Researcher: The target is an acylphosphatase from Evansella, with this sequence: MVRYKGVVEGRVQGVGFRYFTKQLALEAELTGWVKNTPEGTVEFEVQGNRSAVRSFMRKIQQAKYPAKVTNLSLKNIHPLNNETKFKIIYT

The starting design is a 66-residue minibinder: SIREQVRRFMRMFKGLFRRLKRKGASREELMRFLNSLAEVVRNFPSEELRRRYMREVERAMREVAQ

Predicted structure:
């Protein structure tokens, strides 16, 4: 069980990216959250099986039109107990 | 081509919408999804693509609102 915090830069707001991110997480049975930031980036935390989390992070970088990822910053962080959902945070 | 990229994007999002409905998403959640999709569609590169896909989004919005 691993958890990562990520910051995604590029054309990533207003392009359906948070829903794409949620789809990837649900398909891989991952938990966490994703949100837009005031700075124009997307932040997320993702948790689950190590190989599934690595695949998720790779697919985030490969987002297709209309999104364009130019940088992904990642930090390994402490896993949470009892997280069962992957949520989009609005605001 | 840009047409193919738009088509692929819309197919993915239609699949996401159907999944949300199957999982019991609320009317409010479905409407948020469709509003976000409408924002993307309004920025498609041609008027033909914008009109074609906005009609689909608006139809889905009316169905959710009922």
């Amino acid at each position: 069980m691993v958890r990562y915090k990520g910051v995604v830069e590029g054309r990533v707001q207003g392009v359906g990216f948070r829903y794409f991110t949620k789809q990837l997480a649900l398909e891989a049975e991952l938990t966490g959250w994703v949100k837009n930031t005031p700075e124009g980036t997307v932040e997320f935390e993702v948790q689950g099986n190590r190989s599934a989390v690595r695949s998720f992070m790779r697919k985030i970088q490969q987002a297709k039109y209309p999104a364009k990822v130019t940088n992904l910053s990642l930090k390994n962080i402490h896993p949470l107990n009892n997280e069962t959902k992957f949520k989009i945070i609005y605001t | 081509s840009i047409r193919e990229q738009v088509r692929r994007f819309m197919r993915m999002f239609k699949g996401l919408f159907r999944r949300l409905k199957r999982k019991g998403a609320s009317r409010e959640e479905l409407m948020r999804f469709l509003n976000s999709l409408a924002e993307v569609v309004r920025n498609f590169p041609s008027e033909e693509l914008r009109r074609r896909y906005m009609r689909e989004v608006e139809r889905a919005m009316r169905e959710v609102a009922q």

Where do they meet?

Modeller: The structures and binding effects described here are all predictions, and none is a measurement. The site comprises the target's Gly14-Val15-Gly16 loop, the following helix with Arg18, Tyr19, Phe20 and Gln23, and loop residues Tyr65, Pro66 and Tyr90.

On binder helix 1, Ile2, Gln5 and Val6 lie against target Tyr65, while Phe9 meets Pro66, and Met12, Phe13 and Leu16 follow the target helix. Binder helix 2 contributes Arg32, Phe33, Ser36 and Val40, and the binder's loop residue Phe44 also reaches Tyr65.

Researcher: What happens with the binder substitutions Phe13Leu + Phe33Ser + Pro45Arg?

Modeller: Predicted binding is greatly reduced, and the binder sits differently. Its Phe13 rests on target Gly16 and Tyr19, whereas Leu13 finds no lasting partner. Position 33 moves from target Tyr19 to Pro66, and loop position 45 goes from grazing target Tyr65 to lying against Leu26. Removing aromatic rings around Tyr19 may unseat the binder, but these substitutions cannot be judged separately.

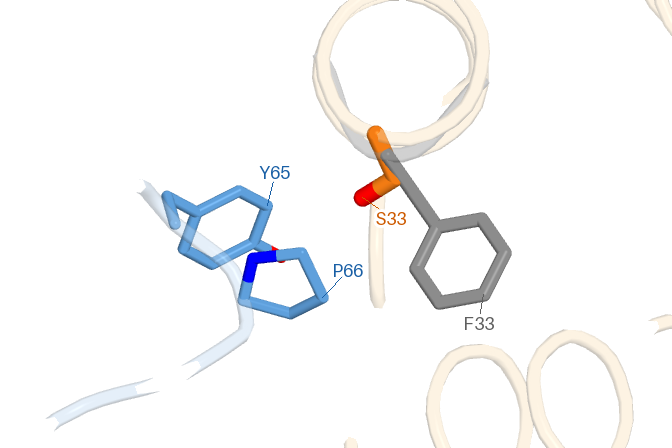
Phe33Ser near target Tyr65 and Pro66, with the old binder laid onto the new pose; the old side chain is gray, the new one orange and target residues blue. Each close-up shows one of several predicted models, with close polar atoms joined by dashes; the text follows the consensus of the predictions, so the two can differ.

Researcher: What about Gln5Leu, in helix 1?

Modeller: It reduces predicted binding relative to the start. Both glutamine and leucine lie against target Tyr65, so the contacts do not explain the loss. A more hydrophobic side chain is not automatically a better neighbour for an aromatic ring.

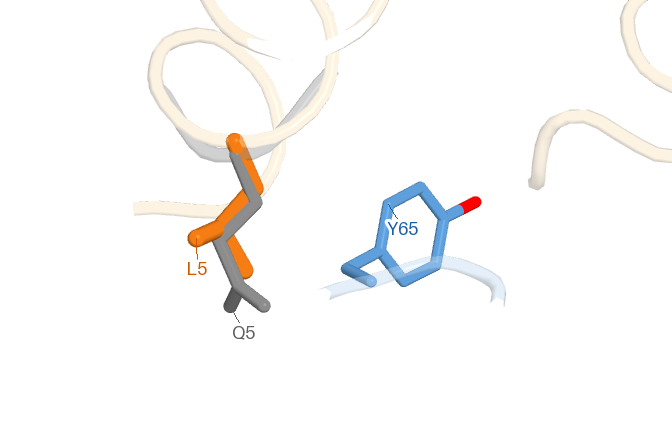
Gln5Leu beside target Tyr65.

Researcher: And Ser36Glu, in helix 2?

Modeller: Predicted binding is essentially unchanged. Glutamate keeps serine's contact with target Tyr19 and adds a salt bridge to target Arg18, while binder Arg19 pairs with target Glu27. The cost of drawing charged groups out of water may offset their attraction. The starting design remains the current lead.

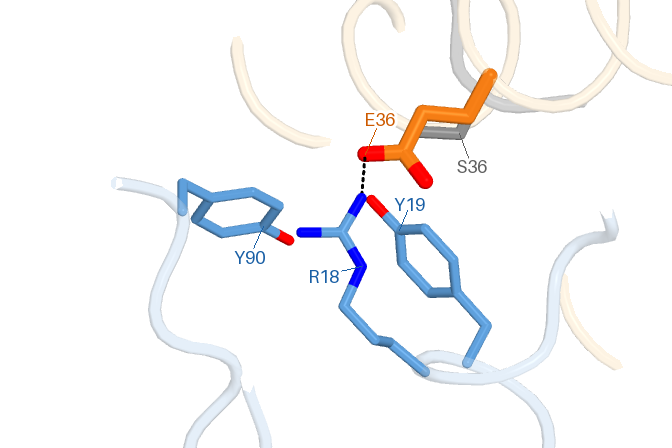
Ser36Glu with target Arg18, Tyr19 and Tyr90.

Researcher: How does Arg32His fare, one turn earlier on that helix?

Modeller: Predicted binding is reduced. Histidine still touches target Tyr90, as arginine does, but elsewhere binder Met12 loses contact with target Phe20. Arginine's long reach and flat, charged end may suit the tyrosine ring better than the shorter, mostly neutral histidine.

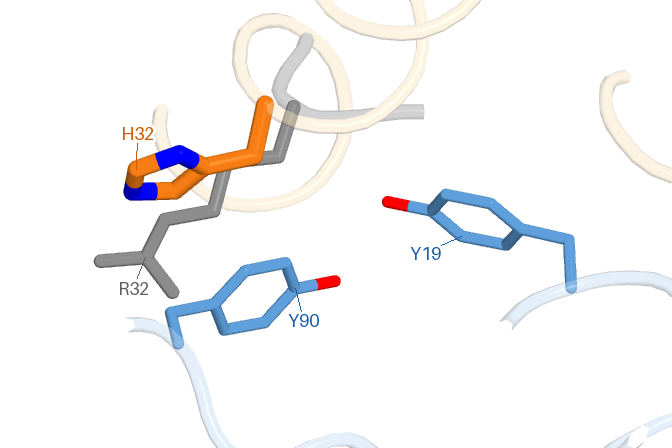
Arg32His beside target Tyr19 and Tyr90.

Researcher: What does Leu20Met do in helix 1?

Modeller: It improves predicted binding, and this design becomes the current lead. Neither leucine nor methionine makes a persistent target contact here, so the interface offers no direct explanation. The more flexible methionine might alter how the binder's helices settle together.

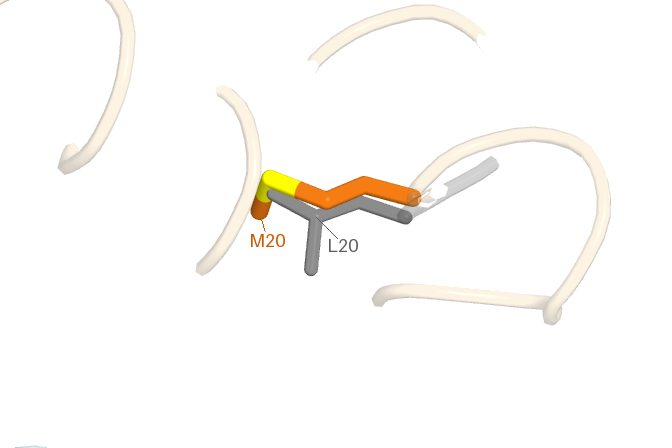
Leu20Met, with no target residue near enough to be drawn.

Researcher: With Met20 in place, what comes of Gln5Leu + Arg32His + Ser36Glu?

Modeller: Predicted binding is sharply reduced. Binder positions 5 and 32 stay against target Tyr65 and Tyr90, respectively. Glu36 keeps the contact with target Tyr19, bridges to Arg18, and nestles against Gly16, hydrogen bonding to its backbone. Meanwhile, binder Arg8 comes close to the similarly charged target Lys64, as in the starting design. Gln5Leu and Arg32His are each unfavorable alone, so they plausibly outweigh anything the glutamate offers.

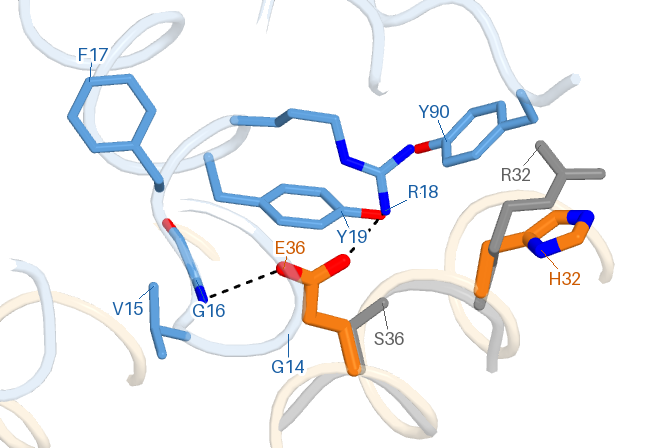
Ser36Glu and Arg32His with target Gly14 through Tyr19, and Tyr90.

Researcher: What about Arg19Glu + Val40Leu + Pro45Ile?

Modeller: This design has greatly reduced predicted binding and cannot be placed reliably on the target. In the current lead, Arg19 on helix 1 hydrogen bonds to target Gln23, Val40 on helix 2 meets target Val15, and Pro45 brushes target Tyr65. A larger leucine could crowd the target loop, though the charge reversal or the loss of proline's rigidity could also matter.

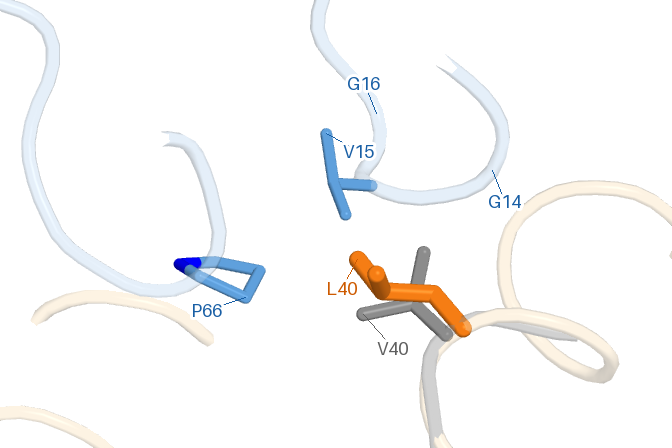
Val40Leu near target Gly14, Val15, Gly16 and Pro66, with the variant laid onto the earlier design's pose.

Researcher: And Phe9Tyr + Pro45Glu?

Modeller: Again predicted binding is greatly reduced, with no dependable bound arrangement. Binder Phe9 normally rests on target Pro66, a nonpolar partner that suits an aromatic ring. Tyrosine adds a hydroxyl that may be hard to accommodate there. However, binder Pro45, at the edge of target Tyr65, also changes, so the cause stays open.

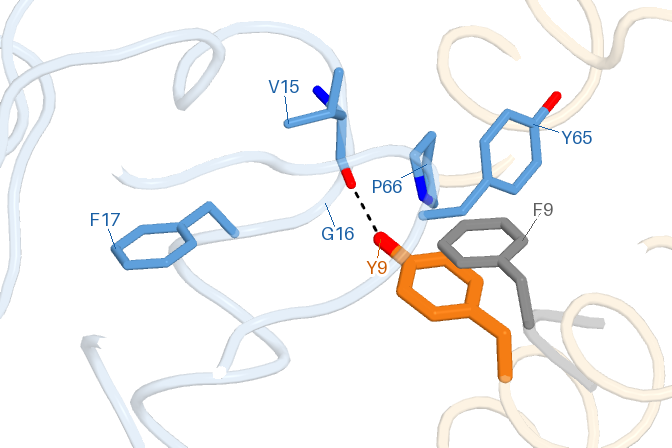
Phe9Tyr with target Val15, Gly16, Phe17, Tyr65 and Pro66.

Researcher: How does Arg32His alone behave in the Met20 design?

Modeller: It reduces predicted binding here too. The contact with target Tyr90 survives, but this time binder Ser36 loses its contact with target Tyr19. The current lead keeps Arg32.

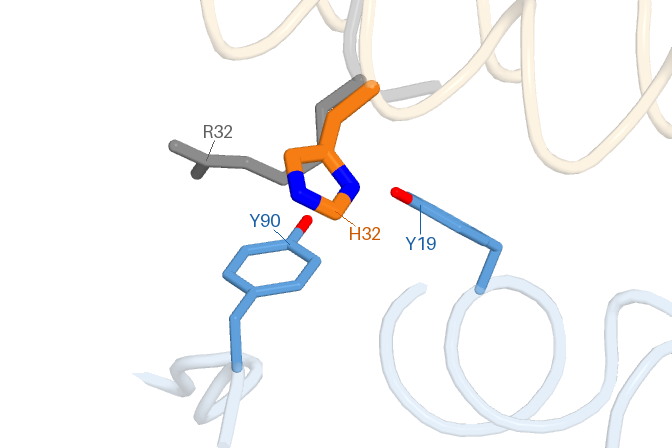
Arg32His shown with target Tyr19 and Tyr90.

Researcher: What is the effect of Leu16Ile + Ser36Glu?

Modeller: Predicted binding is improved, and both substitutions join Met20 in the current lead. On helix 1, Ile16 touches target Tyr19 and Gln23 just as leucine does, but branches closer to the backbone. Glu36 retains the contact with target Tyr19 and adds the salt bridge to Arg18. Ser36Glu alone makes little difference in the starting design, so the gain could come from isoleucine's shape or from the combination.

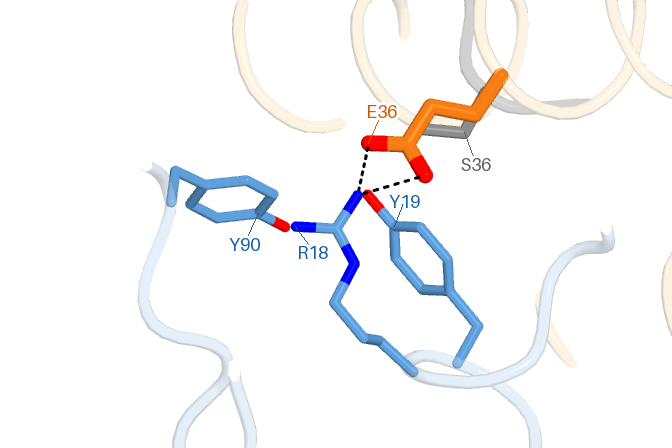
Ser36Glu among target Arg18, Tyr19 and Tyr90.

Researcher: And Arg32His on top of those?

Modeller: Once more, predicted binding is reduced, although either side chain touches target Tyr90. The same outcome in three backgrounds suggests that arginine's length or charge matters, perhaps through attraction between a cation and an aromatic ring.

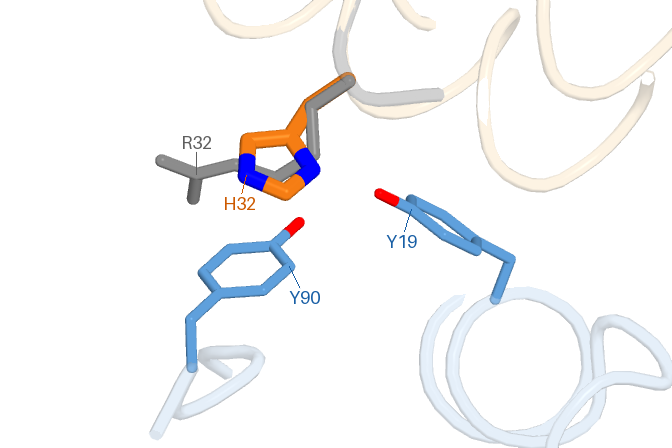
Arg32His next to target Tyr19 and Tyr90.

Researcher: What follows from Phe13Met + Asn35Asp + Val40Ala?

Modeller: This design improves predicted binding and becomes the current lead. Met13 keeps phenylalanine's contact with target Gly16 but gives up Tyr19. Position 35, on helix 2, has no stable target partner before or after. Where Val40 leans on target Val15, Ala40 makes a backbone-to-backbone hydrogen bond with target Gly14.

Elsewhere, binder Phe9 now reaches target Val15, binder Met20 reaches target Tyr19, and binder Phe33 gains a backbone hydrogen bond to that tyrosine. Less bulk at 13 and 40 may let the binder settle closer, but no single substitution can take the credit.

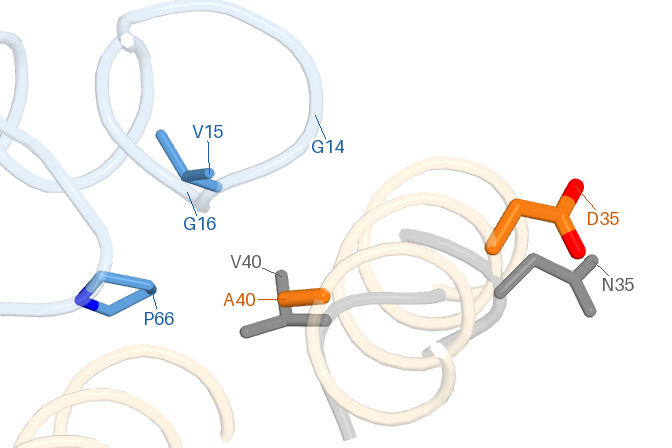
Val40Ala and Asn35Asp with target Gly14, Val15, Gly16 and Pro66.

Researcher: What does Glu36Arg do?

Modeller: Predicted binding is greatly reduced, and the binder's placement becomes uncertain. In the current lead, Glu36 fits against target Gly14, Gly16 and Tyr19, hydrogen bonds to the backbone of Val15 and Gly16, and pairs with Arg18. Backbone NH groups beside an arginine make a natural site for a negative charge. A bulkier, positive side chain cannot accept those hydrogen bonds and probably repels Arg18.

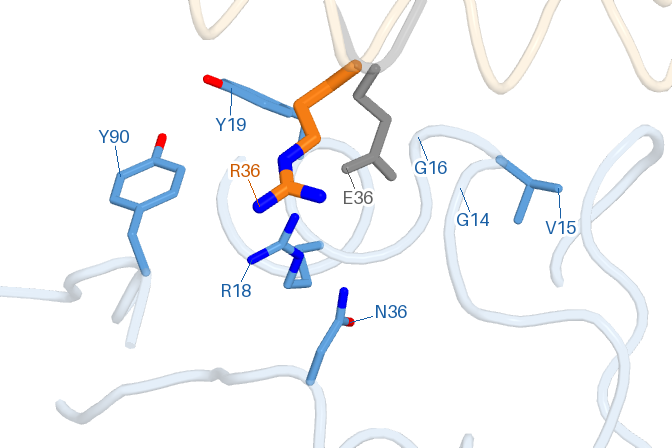
Glu36Arg with target Gly14, Val15, Gly16, Arg18, Tyr19, Asn36 and Tyr90.

Researcher: How about Phe9Met + Ile16Tyr + Phe33His?

Modeller: They strongly reduce predicted binding, leaving no trustworthy model of the complex. The current lead uses Phe9 against target Val15 and Pro66, Ile16 against Tyr19 and Gln23, and Phe33 against Tyr19. Losing a ring at 9, adding bulk at 16 or adding polarity at 33 could each disturb that fit.

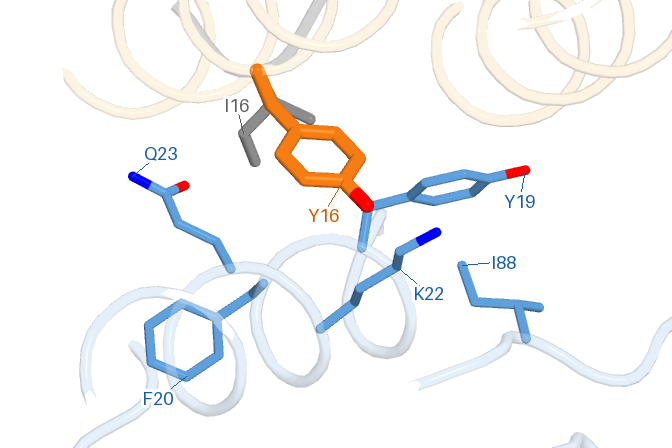
Ile16Tyr near target Tyr19, Phe20, Lys22, Gln23 and Ile88, with the variant laid onto the earlier design's pose.

Researcher: And Phe9Ile by itself?

Modeller: Predicted binding is greatly reduced, and no convincing placement emerges. Here the loss can be assigned to binder position 9. Isoleucine is hydrophobic too, but its shorter, branched shape probably cannot cover target Val15 and Pro66 as the flat ring does.

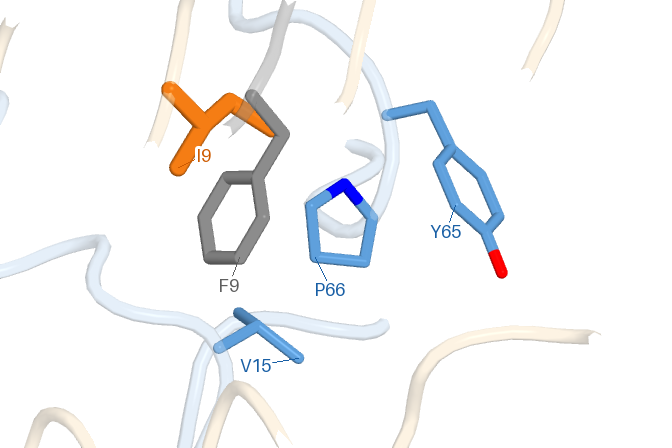
Phe9Ile beside target Val15, Tyr65 and Pro66.

Researcher: What happens with Arg19Gln, in helix 1?

Modeller: It leaves predicted binding about unchanged. Binder Arg19 only skims target Gln23 in this background, whereas glutamine hydrogen bonds to it. That bond may simply replace one with water. The current lead keeps arginine.

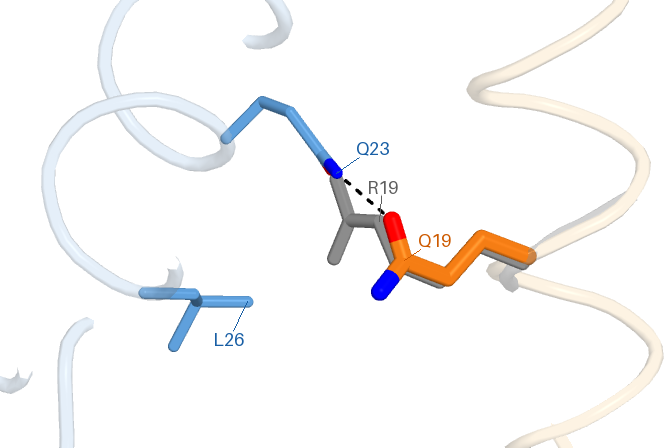
Arg19Gln with target Gln23 and Leu26.

Researcher: Which design is best overall?

Modeller: The one carrying Phe13Met + Leu16Ile + Leu20Met + Asn35Asp + Ser36Glu + Val40Ala. Its predicted binding is greatly improved over the start, and its interface is modelled with confidence.

Its sequence is: SIREQVRRFMRMMKGIFRRMKRKGASREELMRFLDELAEAVRNFPSEELRRRYMREVERAMREVAQ

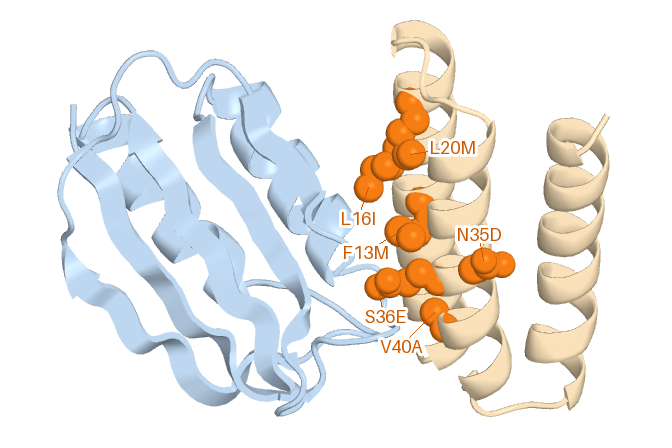
The whole final complex, with the target pale blue, the binder pale orange and side chains that differ from the start as orange spheres.

Researcher: So what does this target want from a binder?

Modeller: The predictions favor phenylalanine at binder position 9 against target Val15 and Pro66, and arginine at 32 against target Tyr90. Around target Tyr19, they favor the hydrophobic set of Ile16, Met20 and Phe33, with Met12 against neighbouring Phe20. Binder Ile2, Gln5, Val6 and Phe44 gather around target Tyr65.

At the target's Gly14 to Gly16 loop, the favored combination is glutamate at 36, engaging the backbone and Arg18, with a small alanine at 40 and a flexible methionine at 13. Their support comes from combined substitutions, and a new salt bridge or hydrogen bond alone need not improve predicted binding.

The clearest things to avoid are isoleucine at 9 and arginine at 36, followed by histidine at 32 and leucine at 5. Designs that replace binder Phe33 or Pro45 also fare poorly in the predictions, though always alongside other substitutions.